A nanobody against a response regulatory domain

The starting design was a 124-residue nanobody whose CDR2, CDR3 and neighbouring framework lay across two helices and the adjoining loops of its target, a response regulatory domain-containing protein. All structures and outcomes here are model predictions, not experimental results.

Target sequence: MDHVDHVMIVDDDREIRALAGNFLKKNGLAVTLAADGRQMRSLLESLSVDLIVLDIMMPGDDGLVLCRELRSGKPRRIPLLLLTARSDDMDRVIGLEMGADDYLVKPFSVIELLARLQALVRREPAGTTRLS

Starting nanobody: QVQLQESGGGLVQAGGSLRLSCAASEHTSSISAMGWFRQAPGKEREFVAAIYLIIDETYYADSVKGRFTISRDNAKRTQYLQMSSLKPEDTAVYYCAARVFYKSPDSATISFYWGQGTQVTVSS

The predicted pose of the binder on its target:
């Protein structure tokens, strides 16, 4: 009963990380921030997270490569929400076909982000398998 | 800049086949995906198929799965859309698209380039 859902936000935009991160913390989530794919990979080696928010549009990293990594290796089965631009229809379709669970178009409200993350938590399998 | 040239469109009877081609005007390792979209009169442009070149995986809209196949010729930077079992509702202008991921130490840009389109008309 004391479990706090832990969200990783992967986005190179410091203001988005701060705004979304602070809002989610105020709403009862633990938050880890990553500015790029390198930080994401490093943090995932030492942390367990319950959800990932991944910006496809980051400098230095092709977000679709990161999406594929998250779905073809460890940690598999972490719910994944993609942040996309409205002009990136190909990226959205490819990301969802790779196994992303939802998407959110930038610009977005933090209220909408929270609602989508809460929906993904409810969709996790309710089996006896423990993931931490 | 990437320029895309489609070819292979035309008039075909329902149940028939067509093969569309799309050639990129320049070779660049920054093209990370290629694909096809279509637009019928009075409708929004819609996704048809794509190939993500880094992992060589293909993706299809539900309406074309099992009937259309996207492929590429790596040496020529050319992609193909093989269309089979065509239906009148496949009638549209088909656009080739390329996704270019351009990065530097300080920035990255995802750009999409579009061809001029080729008409496919499927008669009943």

Residues are numbered sequentially along each chain, without an antibody scheme. In CDR2, Tyr52 hydrogen-bonded to target Asp62 and lay against Leu64, Val65 and Met98, while the binder's Glu57 formed a salt bridge with target Arg68. Framework residues Phe37 and Phe47 covered target Met90 and Val93. In CDR3, Arg99 paired with target Asp62 and Asp91. Each step added substitutions to the best design so far, called the parent.

1. The Y59R+R99N+F101L+F112Y variant was built from the starting design and was predicted to be a much weaker binder. It could not be placed confidently on the target. Asn99 lacked the charge and reach with which arginine had bridged target Asp62 and Asp91, and Arg59 replaced a ring lying on target Ile94, Glu97 and Met98. Either loss could have contributed, and the parent was kept.

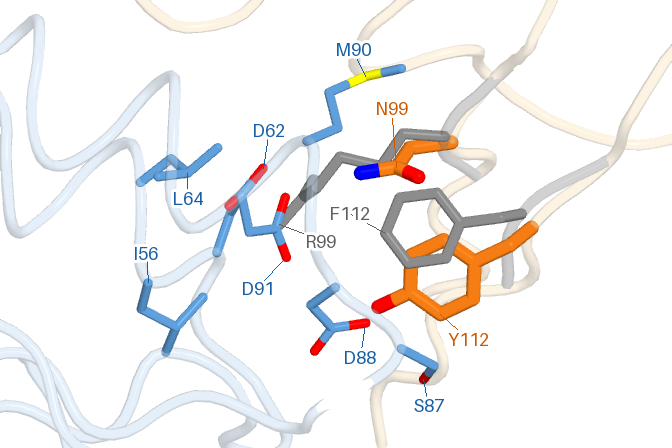
F112Y and R99N overlaid on the parent's pose near target Asp62, Met90 and Asp91, with old side chains gray, new ones orange and target residues blue. Each close-up shows one of several predicted models, with close polar atoms joined by dashes; the text follows the consensus of the predictions, so the two can differ.

2. The I55F+Y102K variant performed better than the parent in the predictions and replaced it. Ile55 had touched only target Arg68, whereas the broader Phe55 also covered Val65, a contact the binder's Ile54 gave up. Neither Tyr102 nor Lys102 held a steady contact, so the ring was the more visible explanation, though it was not tested alone.

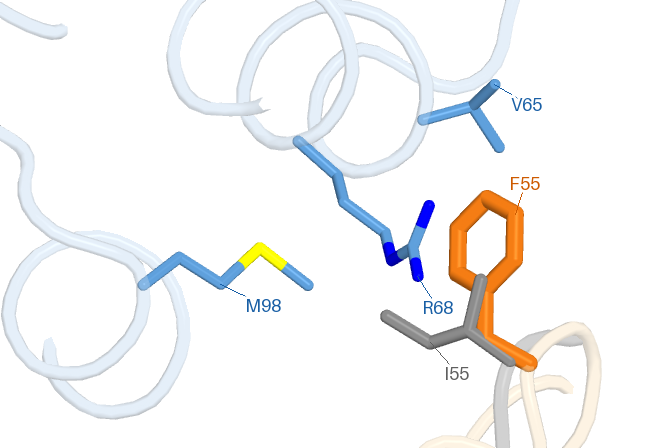
I55F beside target Val65, Arg68 and Met98.

3. The M34V+F112Y variant's predicted binding matched that of the parent, which stayed. Tyr112 kept the phenylalanine's contacts with target Asp89 and Met90 and added a hydrogen bond to Asp91, while CDR1 position 34 only grazed Met90 before and after. The new bond brought no evident gain, perhaps because it merely replaced bonds to water.

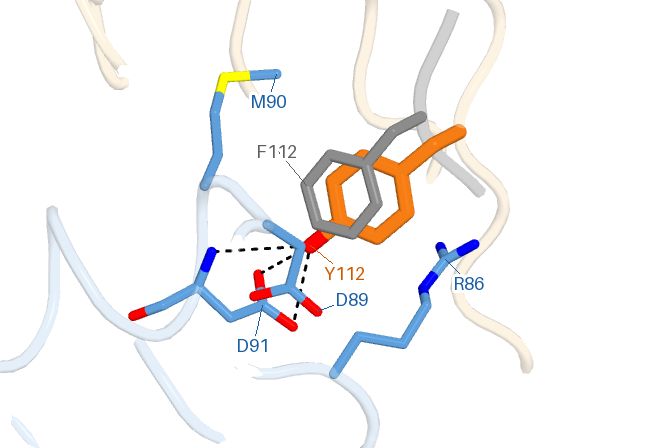
F112Y beside target Asp89, Met90 and Asp91.

4. M34V+I54P+F101R+F112Y made a much tighter predicted binder, which became the parent. Tyr112 again bonded to target Asp91, but step 3 suggested that the gain required I54P, F101R or both. Pro54 made no steady contact, yet neighbouring Tyr52 gained target Ile94 and Phe55 gained Met98, so proline may have shaped CDR2 favorably. Arg101 only brushed target Gly60, although its charge may have suited the acidic loop where Phe101 had lain against Asp61 and Asp62. The binder's Lys103 lost its hold on Gly60.

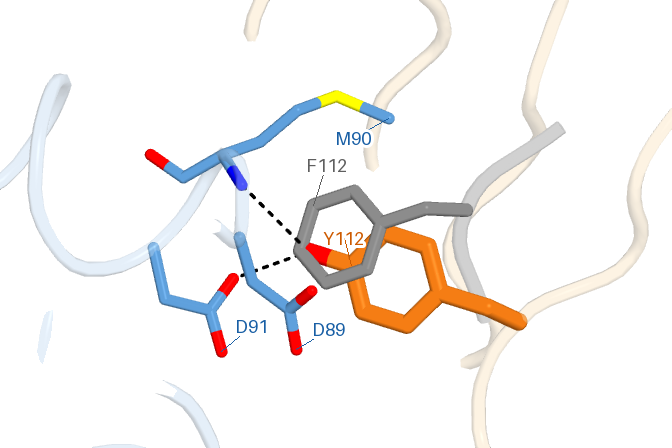
F112Y with target Asp89, Met90 and Asp91.

5. In the model, A50R+Y52S+F55P+E57D appeared to compromise binding severely and was dropped. No reliable pose emerged. The substitutions removed two CDR2 rings from the nonpolar patch around target Val65 and Met98, and shortened the acid that paired with target Arg68. They also put a long, charged side chain where Ala50 had sat close to target Met90 and Ile94, leaving several plausible causes.

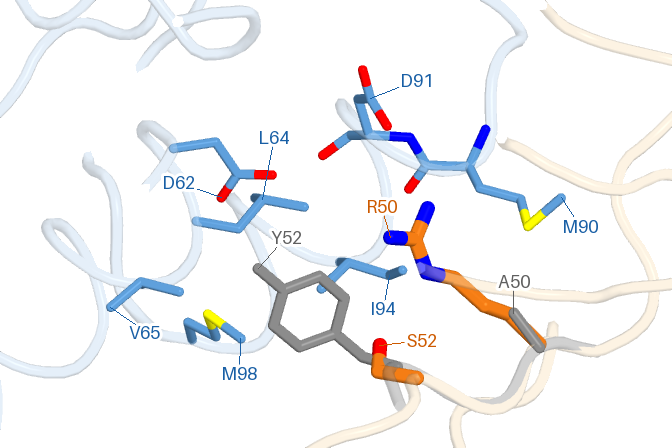
Y52S and A50R overlaid on the parent's pose near target Asp62, Val65, Met90 and Ile94.

6. With Y52L+Y112N, the binder was expected to bind less readily, and the parent stayed. Leu52 lay against target Leu64, Arg68 and Met98 but lost the tyrosine's contacts with Val65 and Ile94 and its hydrogen bond to Asp62. Asn112 scarcely reached target Asp89 and Met90 and no longer bonded to Asp91. New bonds from Arg101 to the target backbone at Met58 and Asp61 apparently did not compensate.

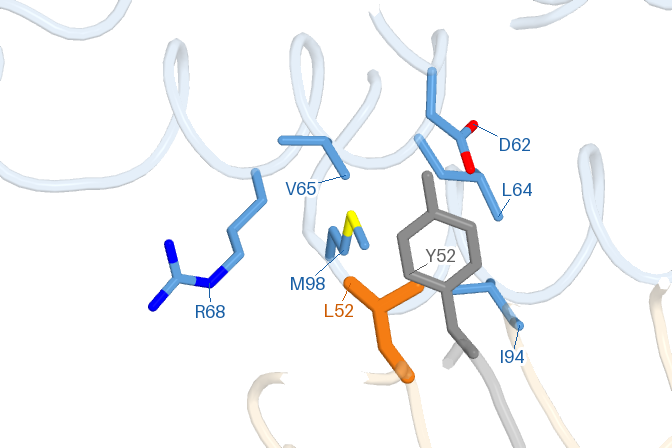
Y52L among target Asp62, Leu64, Arg68 and Met98.

7. The Y52F+R99Y variant was predicted to be far weaker than the parent and was discarded. Its placement was uncertain. Phe52 lacked the hydroxyl that had bonded to target Asp62, and Tyr99 could not form salt bridges with Asp62 or Asp91. Taking both partners from Asp62 at once may have been especially costly.

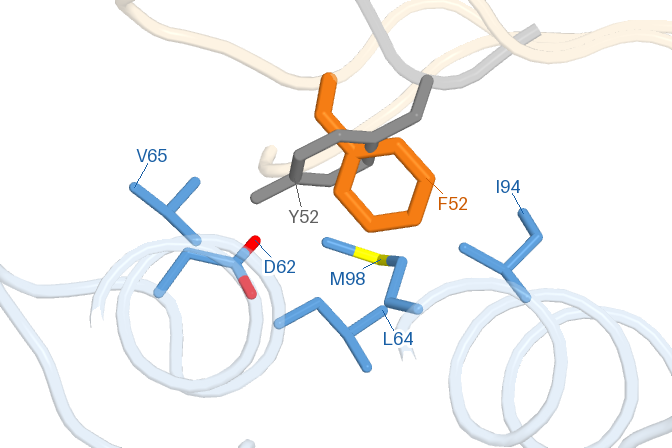
Y52F near target Asp62, Leu64, Val65 and Ile94.

8. The Y59W+R99L variant performed far worse in the predictions and was not kept. The model found no convincing arrangement for it. Leu99 offered only hydrocarbon to the target's two aspartates, while Trp59 enlarged a ring that had rested on target Ile94 and Glu97. Loss of Arg99 was the common thread with steps 1 and 7.

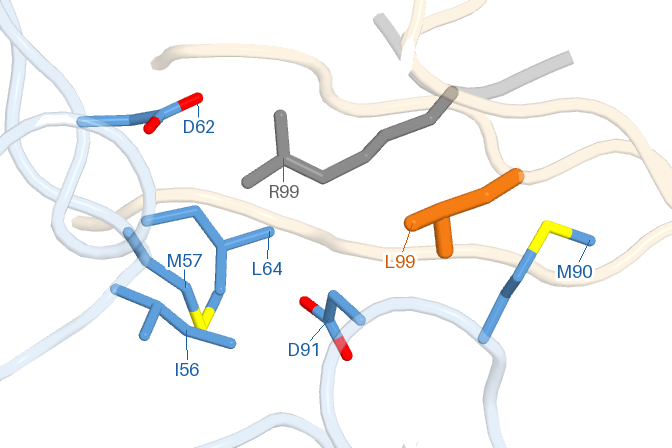
R99L near target Asp62, Leu64 and Asp91.

9. The F55I+S104D variant's predicted binding fell below that of the parent, which stayed. Ile55 retained target Arg68 but lost Val65 and Met98, and Tyr52 lost target Ile94, consistent with the two rings packing together. Ser104 had grazed target Pro59, whereas Asp104 made no lasting contact and brought negative charge toward an acidic region.

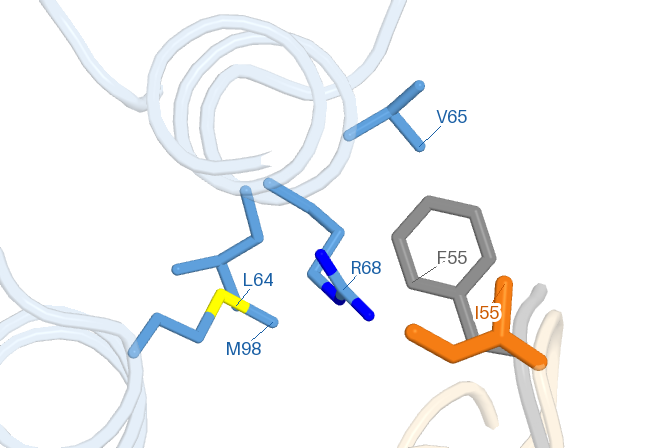
F55I near target Val65, Arg68 and Met98.

10. F55I+K102R+P105S+S111N made a looser predicted binder and was set aside. The CDR2 losses of step 9 recurred. In this parent, Lys102 formed a salt bridge with target Asp12 and lay along Met58 and Pro59, while Pro105 rested on target Asp12 and Pro59. Arg102 and Ser105 kept none of these contacts, suggesting that positive charge alone could not hold this part of CDR3 down. Asn111 made no steady contact, where serine had brushed target Met57.

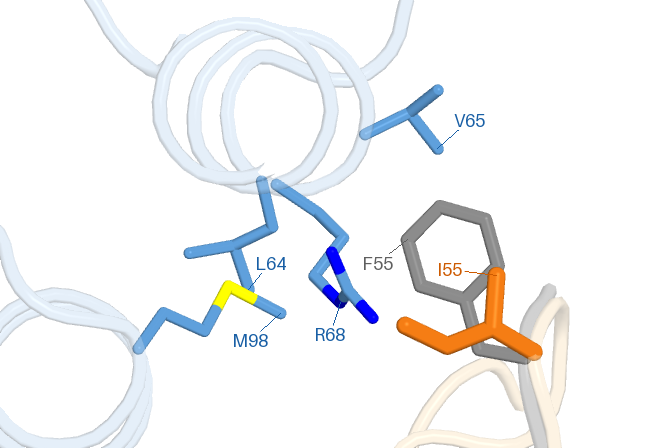
F55I beside target Leu64, Val65, Arg68 and Met98.

11. In the model, Y52D+Y59W appeared to weaken binding greatly, and the parent was retained. The variant had no dependable pose. Asp52 replaced a ring lying among nonpolar target side chains with a short acid, which would probably also repel target Asp62. Trp59 may have fitted poorly over target Ile94 and Glu97, but its effect could not be separated.

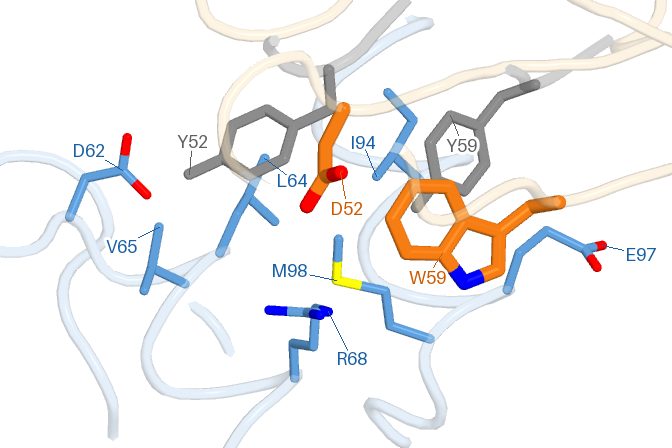
Y52D and Y59W near target Asp62, Val65, Ile94 and Glu97.

12. With G35W+S111V, the binder was expected to bind far less readily, so neither substitution was kept. It could not be positioned with confidence. Gly35 in CDR1 had only just touched target Met90, and tryptophan probably filled space that the methionine needed. Val111 also replaced a small polar residue near target Met57.

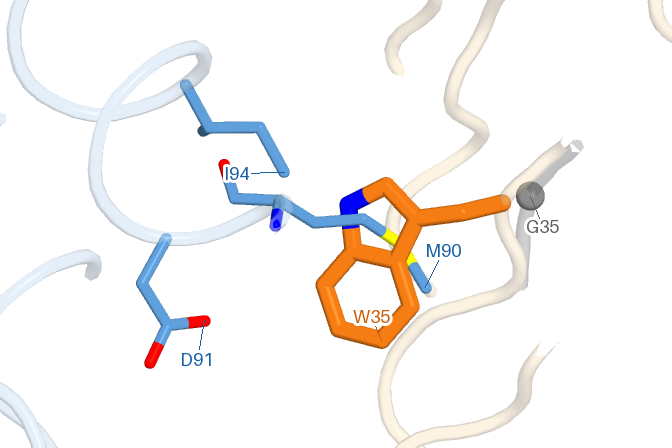
G35W overlaid on the parent's pose near target Met90, Asp91 and Ile94.

13. The Y52W+P105N variant was predicted to be a much weaker binder than the parent, which stayed. Trp52 still lay on target Leu64, Val65 and Met98 but lost Ile94 and the bond to Asp62. Phe55 also lost target Val65 and Met98, as though crowded by the larger ring. Asn105 gave up the proline's contacts with target Asp12 and Pro59, although Arg101 gained a backbone bond to target Met58.

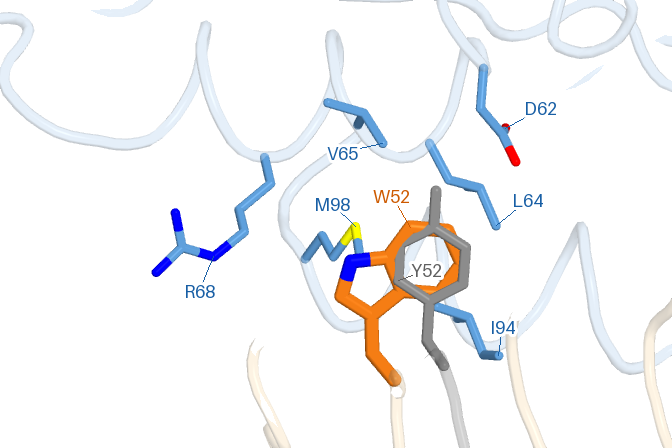
Y52W among target Asp62, Leu64, Val65 and Met98.

14. The P54A+F55I variant performed far worse in the predictions and was dropped. Ile55 again held only target Arg68, and neither Pro54 nor Ala54 made a steady contact. The decline exceeded those of steps 9 and 10, which the contacts did not explain, but which fitted a role for proline in shaping the loop.

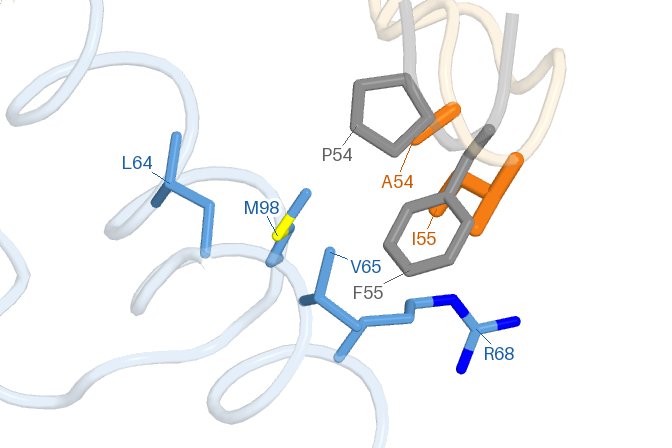
F55I and P54A near target Val65, Arg68 and Met98.

15. The A33V+G35Y+E57A+Y112I variant's predicted binding fell far short of the parent's, and it was discarded. No trustworthy pose was found. Val33 and Tyr35 added bulk beside target Met90, echoing step 12. Ala57 could not pair with target Arg68, and Ile112 had no hydroxyl for target Asp91, so crowding and lost polar contacts were both possible causes.

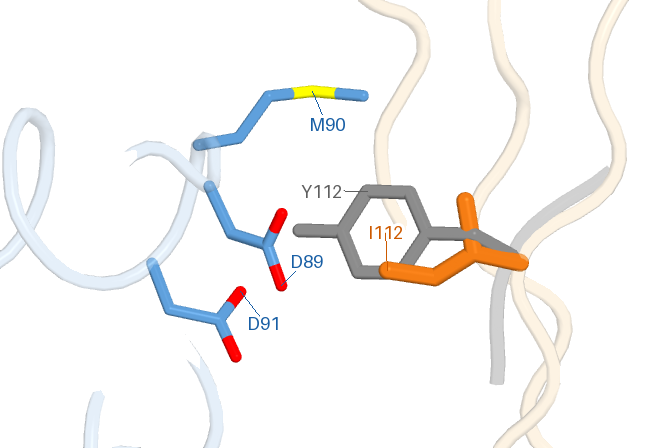
Y112I overlaid on the parent's pose near target Asp89, Met90 and Asp91.

16. A33L+A97P+R99K+Y112F made a far looser predicted binder, leaving the parent in place. Its position on the target was unresolved. Lys99 kept the charge but lacked arginine's forked tip, which could span target Asp62 and Asp91, and Phe112 could not bond to Asp91. Leu33 and Pro97 replaced small alanines bordering target Met90, and the proline may also have distorted the base of CDR3.

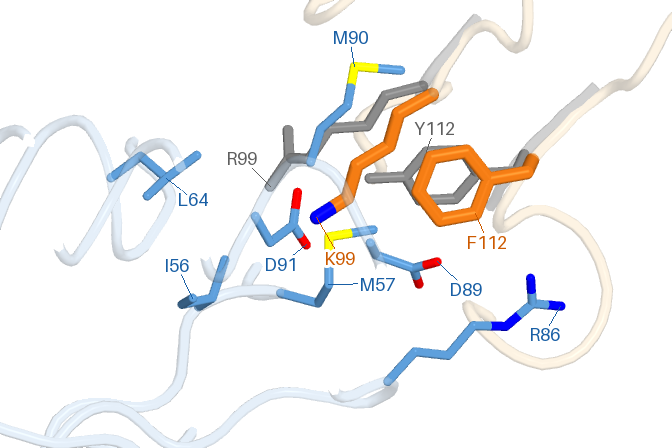
R99K and Y112F overlaid on the parent's pose near target Met57, Met90 and Asp91.

17. In the model, L53I+S111N appeared to boost binding and was carried forward. Asn111 packed against target Met57, which serine had only brushed. Arg99 and Tyr112 also gained that methionine, and Ala33 settled against target Met90. Position 53 had no steady contact before or after. Snugger packing around Met57 was a plausible cause, but Asn111 had made no such contact in step 10, so its fit seemed to depend on its surroundings.

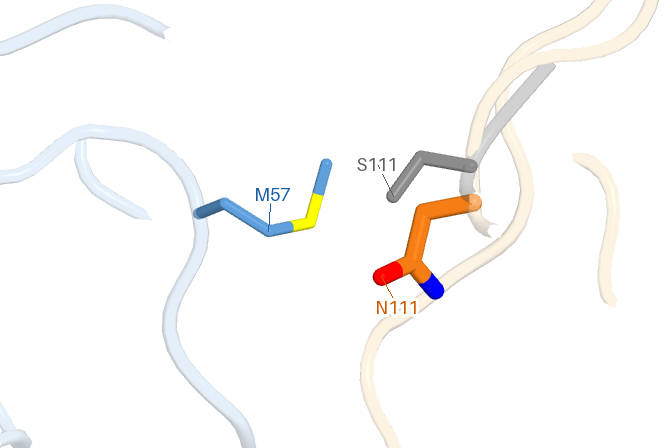
S111N beside target Met57.

The best design came from step 17 and carried M34V+L53I+I54P+I55F+F101R+Y102K+S111N+F112Y. It had a confidently modelled interface and was predicted to bind far better than the starting design.

Final nanobody: QVQLQESGGGLVQAGGSLRLSCAASEHTSSISAVGWFRQAPGKEREFVAAIYIPFDETYYADSVKGRFTISRDNAKRTQYLQMSSLKPEDTAVYYCAARVRKKSPDSATINYYWGQGTQVTVSS

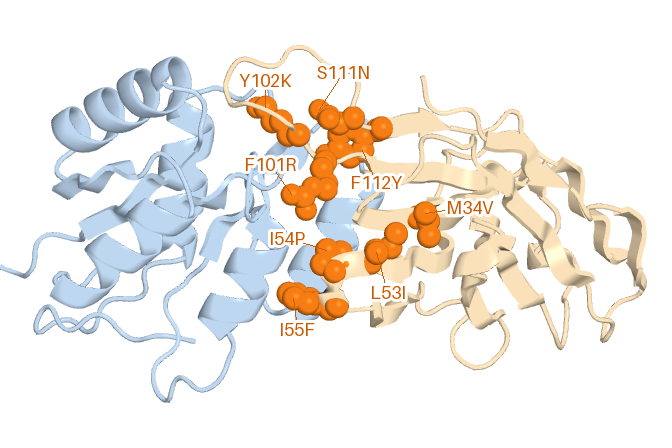
The final complex, with the target pale blue, the binder pale orange and side chains that differ from the start shown as orange spheres.

The predictions favored aromatic side chains over the target's helical patch of Leu64, Val65, Ile94 and Met98. These were Tyr52, which also bonded to target Asp62, with Phe55 and Tyr59 alongside and Pro54 possibly shaping the loop. The target's charges were met by the binder's Arg99 at Asp62 and Asp91, Lys102 at Asp12, and Glu57 at Arg68. Binder residues Pro105, Asn111 and Tyr112 covered the loops around target Pro59, Met57 and Asp88, while Phe37 and Phe47 enclosed target Met90.

Every variant that replaced Tyr52, Phe55 or Arg99 was predicted to bind worse, even with chemically similar replacements, although each also carried other substitutions. The predictions therefore favored keeping those three, retaining Pro54 and Pro105, and avoiding bulk at binder positions 33, 35 and 50, where small residues appeared to leave room for target Met90.